Scientist: The target is gibberellin regulated protein, from Pentapetalae.

Target sequence: MHEFAACGGKCNVRCSKASQHDLCIKDCNICCQKCNGCVPSGTFGHRDECPCYRDMKNSKGGPKCP

Starting nanobody: EVQLVESGGGQVETGGSLRLSCQASGSTSSIYFMAWFRQRPGKEREFVATILISDGSTTYGSSVKGRFTISRDNAKSTVYLQMNSLKPEDTAVYYCYANLGNRESWGQGTQVTVSS

Folding the sequences together gives this model.
């Protein structure tokens, strides 16, 4: 599986328990593309697996990526 | 629900240039990013370049960085791959890819052949 072609599947897993599912899918796939296909495992946490994803910030300084 | 049609493939000499196009149709407002992949003879499909639709952010595979440029038409859901300084090892079928979040779409591919 190519890292960018896997973003959809990884984000489906990541966002499967999100209360704002469509927003989670959007932000996850954007972050995945910007971070060379890396998405943390599971539905939450594990953010150190993907430092780029972990460290991306929104305009208010909070985490951009779900 | 998104269809992708590649064009612009063909035969070109080493050192030459080609420009591939990929036109998306259907639910194109749902596309988050687009990409080019290629499959060289006897190899698995490999990443070439990607562009984020919302802000134009790009990333390139190491073997093509500096020679290939992905771009898009802001008014249309069309992406391009400008291929310069072509080498025989760039010979491949090139595929357009679109990420729609929980869904994805692939084009049928276009052949690029670089001769010496």
């Amino acid at each position: 599986m190519h890292e960018f072609a896997a973003c959809g599947g990884k984000c489906n897993v990541r966002c499967s328990k999100a209360s704002q599912h469509d927003l989670c899918i959007k932000d996850c796939n954007i972050c995945c593309q910007k971070c060379n296909g890396c998405v943390p495992s599971g539905t939450f946490g594990h953010r150190d697996e993907c430092p780029c994803y972990r460290d991306m910030k929104n305009s208010k300084g909070g985490p951009k990526c779900p | 629900e998104v269809q992708l049609v590649e064009s612009g493939g063909g035969q070109v000499e080493t050192g030459g240039s080609l420009r591939l196009s990929c036109q998306a149709s259907g639910s194109t407002s749902s596309i988050y990013f687009m990409a080019w992949f290629r499959q060289r003879p006897g190899k698995e499909r490999e990443f070439v370049a990607t562009i984020l639709i919302s802000d134009g952010s790009t990333t390139y595979g190491s073997s093509v960085k500096g020679r290939f440029t992905i771009s898009r038409d802001n008014a249309k859901s069309t992406v391009y791959l400008q291929m310069n300084s072509l080498k025989p090892e760039d010979t491949a079928v090139y595929y357009c890819y679109a990420n729609l979040g929980n869904r994805e779409s692939w084009g049928q591919g276009t052949q690029v052949t670089v001769s010496s």

Colleague: The structures and binding changes here are computed predictions, not observations.

Scientist: The first trial is Asn102Val in CDR3, numbering sequentially along the chain. What does it do?

Colleague: Asn102 only grazes the target's Asn12 and Ile25. The variant is predicted to bind more tightly and becomes the template for further mutations. Valine packs against Ile25, and a nonpolar side chain probably suits that greasy neighbour better than an amide.

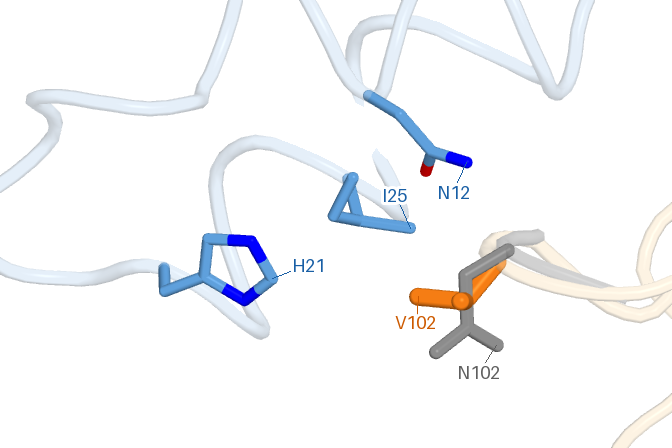
Asn102Val near the target's Asn12, His21 and Ile25, with the old side chain gray, the new one orange and target residues blue. Each close-up shows one of several predicted models, with close polar atoms joined by dashes; the discussion ignores those that don't recur across predictions.

Scientist: What about Glu104Asp, also in CDR3?

Colleague: Glu104 makes only faint contact with the target's Ala5. Tighter binding is predicted, so the template takes this mutation too. Aspartate is just as peripheral, but the backbone of the binder's Gly101 gains a hydrogen bond to the target's Asn29. The shorter side chain may help indirectly, by letting the loop settle.

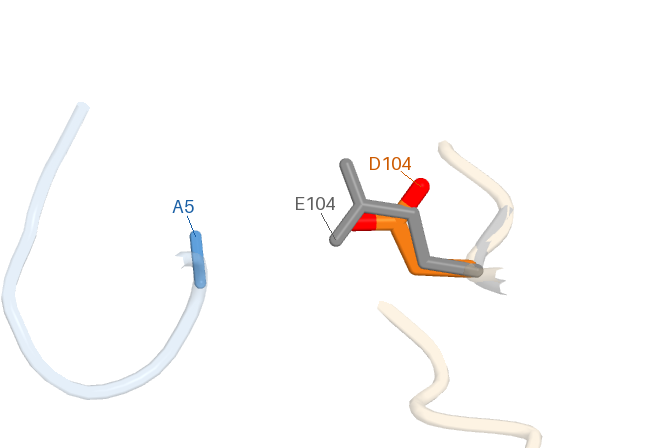
Glu104Asp beside the target's Ala5.

Scientist: And Phe33Asn in CDR1?

Colleague: Phe33 rests against the target's Phe4, Cys7 and Gln33. This variant is predicted to bind far more weakly, and the template stands. No reliable binding pose emerges, perhaps because a small polar group cannot replace the ring's broad nonpolar surface.

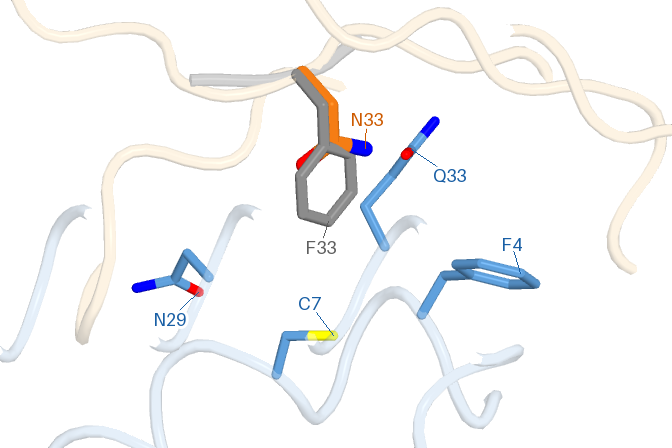
Phe33Asn overlaid on the template's pose, with the target's Phe4, Cys7, Asn29 and Gln33.

Scientist: How does Ser57Arg in CDR2 fare?

Colleague: Ser57 makes a backbone hydrogen bond to the target's Gln33. Predicted binding is much weaker, so serine stays. Arginine lies against the target's Lys34, where the positive charges probably repel. The bond to Gln33 disappears, as does the one from the binder's Gly101 to the target's Asn29.

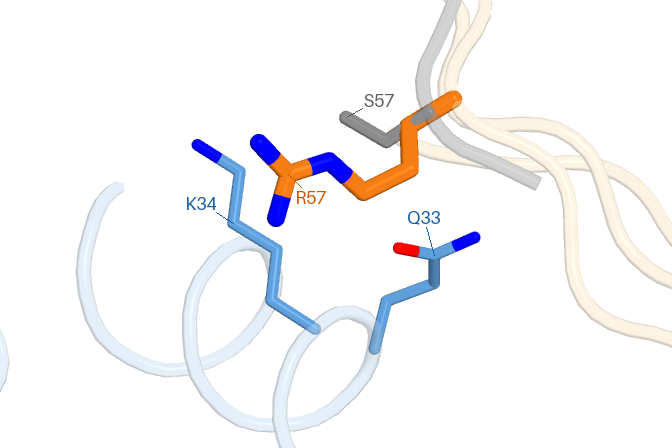
Ser57Arg with the target's Gln33 and Lys34.

Scientist: What happens with Thr50Val in CDR2?

Colleague: Thr50 sits against the target's Phe4 and Gln33. The variant is expected to bind more weakly and is set aside. Valine has nearly the same shape and keeps the same neighbours, which suggests that threonine's hydroxyl is useful beside the polar glutamine.

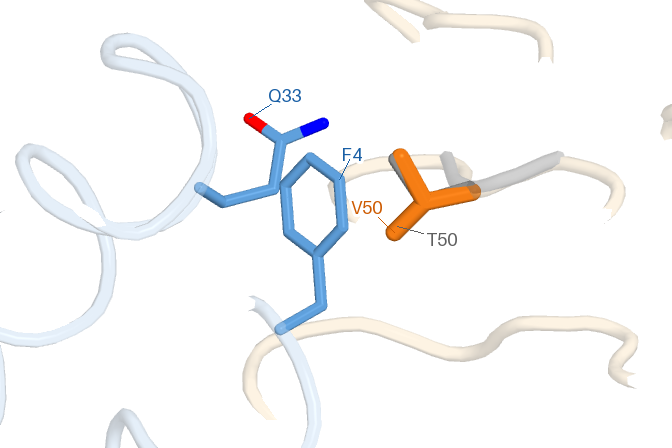
Thr50Val with the target's Phe4 and Gln33.

Scientist: And next door, Ile51Leu?

Colleague: Ile51 just brushes the target's Gln33. Predicted binding is about the same, and the template keeps isoleucine. Leucine's contact is equally light, so rearranging this side chain probably changes little that the target encounters.

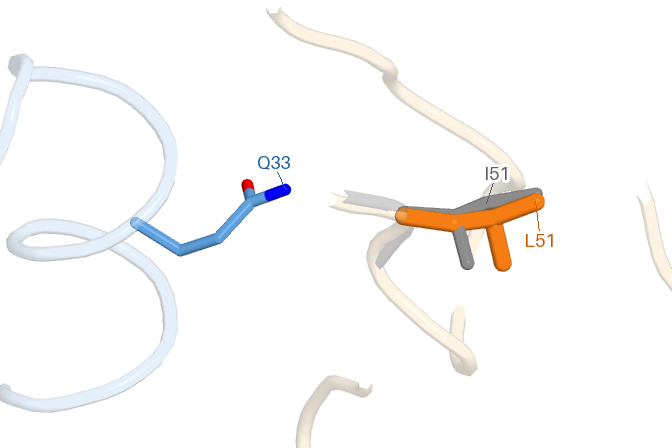
Ile51Leu near the target's Gln33.

Scientist: What does Phe33Ile do?

Colleague: It replaces the ring that meets the target's Phe4, Cys7 and Gln33. The prediction is far weaker binding, so Phe33 remains. Again there is no dependable pose. Isoleucine is hydrophobic, so greasiness alone seems insufficient here.

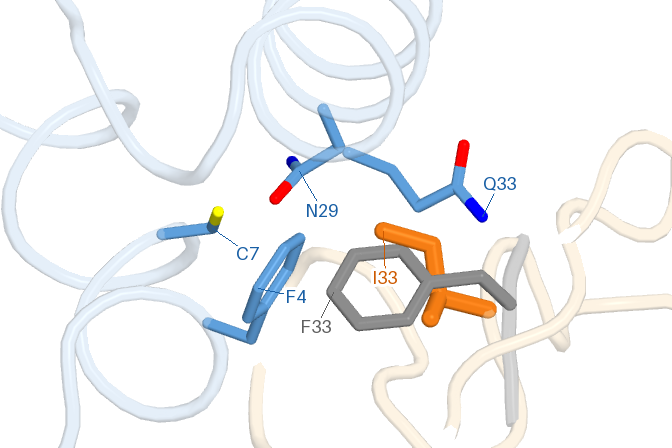
Phe33Ile overlaid on the template's pose, with the target's Phe4, Cys7, Asn29 and Gln33.

Scientist: How about Leu52Phe in CDR2?

Colleague: Leu52 nestles against the target's Ile30, Gln33 and Lys34. The variant is predicted to bind much more weakly and is dropped. The ring keeps Ile30 and Gln33 but loses Lys34, and the interface shifts. The binder's Phe33 leaves the target's Phe4 and Cys7, and the binder's Thr50 also leaves Phe4. The binder's Tyr32, Phe33 and Phe37 pick up the target's Ile25, Asn29 and Phe4, respectively, but that apparently cannot make up for the poor fit.

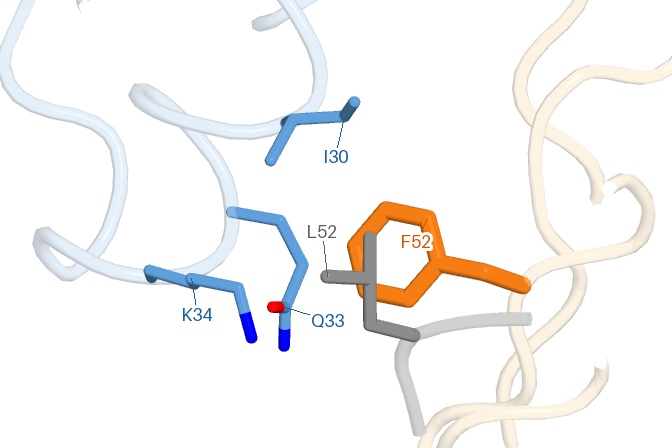
Leu52Phe with the target's Ile30, Gln33 and Lys34.

Scientist: And Phe33Leu?

Colleague: The starting point is again phenylalanine against the target's Phe4, Cys7 and Gln33. With leucine, the nanobody is predicted to bind far more weakly, so the template is unchanged. Its placement on the target is uncertain. Branching farther from the backbone than isoleucine evidently does not supply the ring's size or flatness.

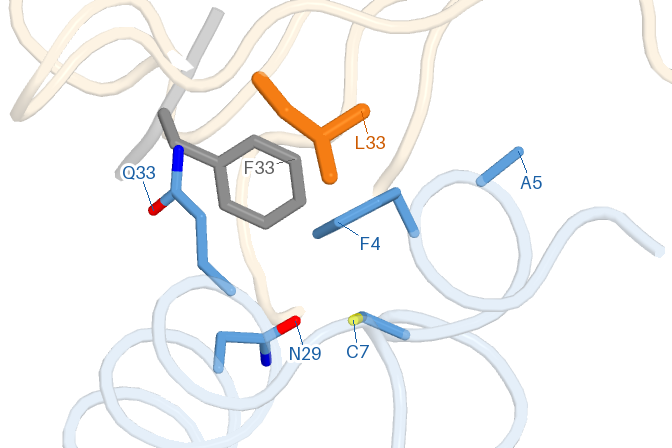
Phe33Leu with the target's Phe4, Ala5, Cys7, Asn29 and Gln33.

Scientist: What comes of Asp55Trp in CDR2?

Colleague: Asp55 forms a salt bridge with the target's Lys34. Much weaker binding is predicted, and aspartate is retained. Tryptophan finds no lasting contact, and the binder's Gly101 loses its bond to the target's Asn29. Giving up the charge pair for nothing in return is the likely cost.

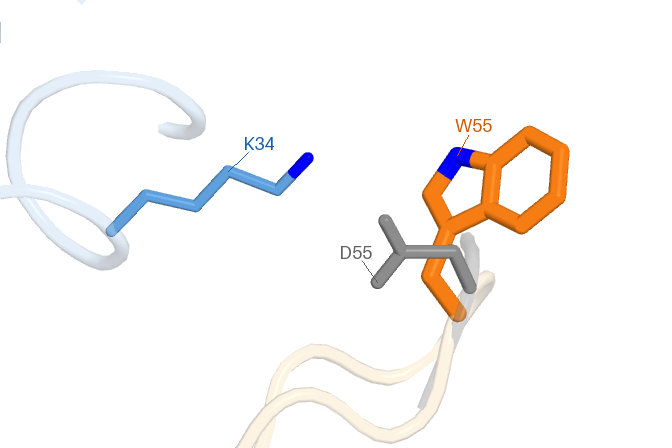
Asp55Trp near the target's Lys34.

Scientist: What about Leu52Met?

Colleague: This changes the leucine lying against the target's Ile30, Gln33 and Lys34. The variant is expected to bind far more weakly, so Leu52 stays. Methionine reaches the same residues, but the backbone hydrogen bonds from the binder's Ser57 and Gly101 to the target's Gln33 and Asn29 are gone. Taken with the phenylalanine result, this suggests that leucine's particular shape helps seat the nanobody.

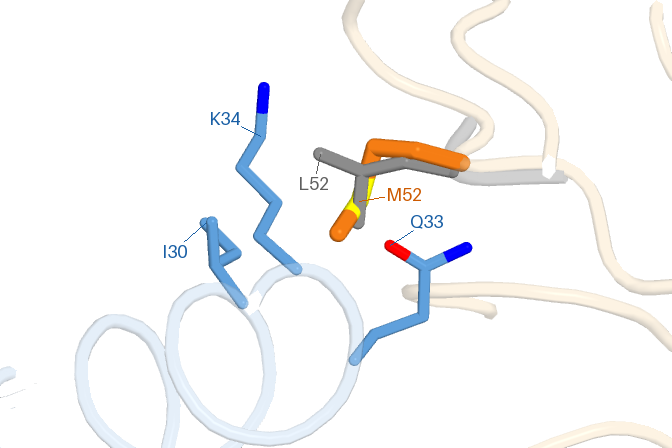
Leu52Met with the target's Ile30, Gln33 and Lys34.

Scientist: And Ser57Phe?

Colleague: Serine's contact is that backbone hydrogen bond to the target's Gln33. This variant is predicted to bind more tightly and becomes the template. Phenylalanine preserves the bond and adds packing against the target's Lys34. An uncharged ring can plausibly lie along lysine's hydrocarbon stem without the repulsion arginine brings.

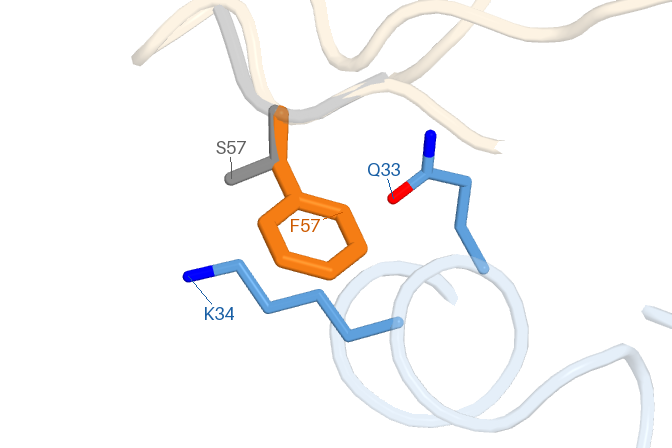
Ser57Phe with the target's Gln33 and Lys34.

Scientist: What does Tyr32Glu do in CDR1?

Colleague: Tyr32 leans on the target's Lys26. Predicted binding is weaker, so tyrosine remains. Glutamate does form a salt bridge with Lys26, and it touches the target's Asn29. Meanwhile, the binder's Gly101 loses its bond to Asn29, while its Val102 gains a backbone hydrogen bond to the target's Asn12. The salt bridge may not repay the cost of stripping water from the new charge.

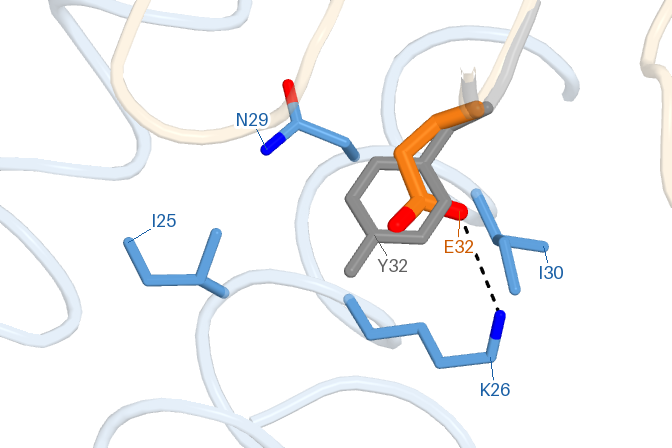
Tyr32Glu with the target's Ile25, Lys26, Asn29 and Ile30.

Scientist: How does Thr59Ser in CDR2 fare?

Colleague: Thr59 touches the target's Phe4. Little change in binding is predicted, and the template keeps threonine. Serine lets go of Phe4 and only skims the target's Gln33 and Asn36, so the methyl group's packing seems to contribute little.

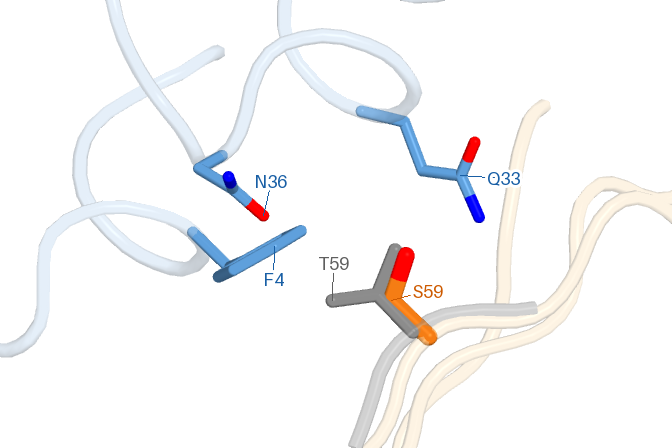
Thr59Ser with the target's Phe4, Gln33 and Asn36.

Scientist: And Tyr32Val?

Colleague: It removes the ring resting on the target's Lys26. The variant is predicted to bind about as tightly as the template, which stays as it is. Valine packs against the target's Asn29 and Ile30 instead, and the binder's Arg45 reaches the target's His2. The binder's Val102 trades packing on the target's Asn12 for a backbone hydrogen bond to it, and its Gly101 bond is lost. Glutamate caused the same exchange of hydrogen bonds, so that alone cannot explain its weaker predicted binding.

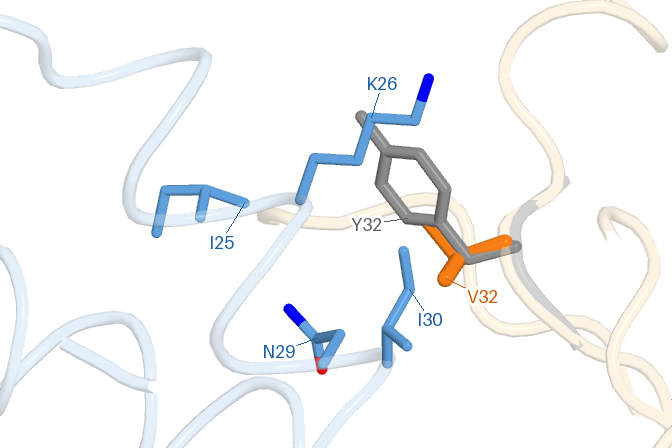
Tyr32Val with the target's Ile25, Lys26, Asn29 and Ile30.

Scientist: What about Phe33Val?

Colleague: The ring against the target's Phe4, Cys7 and Gln33 gives way to a short, branched side chain. Binding is predicted to be far weaker, and Phe33 stays. As with asparagine, isoleucine and leucine, no trustworthy pose appears, which points to the aromatic ring as an anchor.

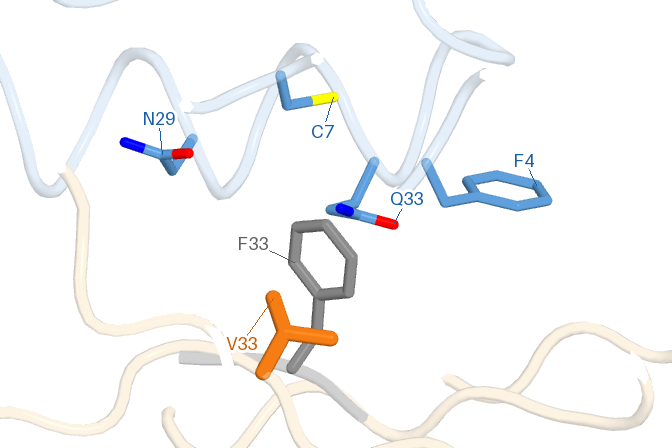
Phe33Val overlaid on the template's pose, with the target's Phe4, Cys7, Asn29 and Gln33.

Scientist: Which design comes out best overall?

Colleague: The one carrying Asn102Val + Glu104Asp + Ser57Phe. It is predicted to bind far more tightly than the starting nanobody, with a confidently modelled interface.

Final sequence: EVQLVESGGGQVETGGSLRLSCQASGSTSSIYFMAWFRQRPGKEREFVATILISDGFTTYGSSVKGRFTISRDNAKSTVYLQMNSLKPEDTAVYYCYANLGVRDSWGQGTQVTVSS

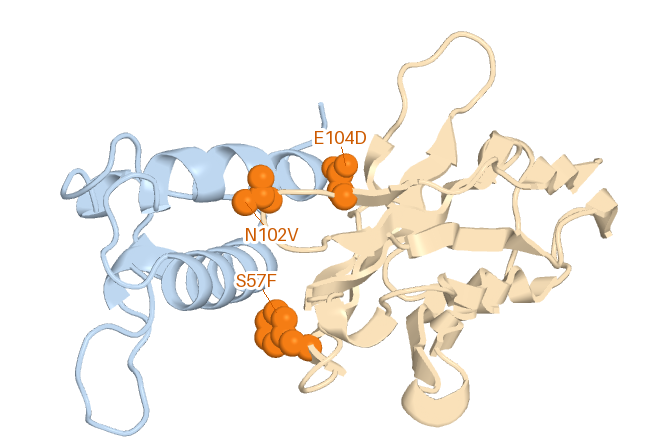
The final complex, with the target pale blue, the binder pale orange and side chains that differ from the start as orange spheres.

Scientist: So what does this target want from a binder?

Colleague: The predictions favor a close fit to its helices, with the binder's Phe33 covering the target's Phe4, Cys7 and Gln33, and its Leu52 meeting Ile30 and Gln33. The binder's Thr50 offers a hydroxyl that hydrogen-bonds to Gln33 in the final model. The target's Lys34 suits an acid at binder position 55 and an uncharged ring at 57.

In CDR3, the predictions favor nonpolar Val102 against the target's Ile25 and Asn12, and the shorter acid at 104, with the binder's Asn99 and Gly101 hydrogen-bonding to the target's Asn29. The binder's Phe37, Phe47, Tyr97 and Trp106 cover the patch formed by the target's His2, Phe4 and Ala5, though no trial varies them.

Binder positions 51 and 59 tolerate the conservative swaps tried, and 32 accepts valine. The predictions argue against losing the ring at 33, reshaping Leu52, removing the hydroxyl at 50 or the acid at 55, putting glutamate at 32, or placing a positive charge beside the target's Lys34.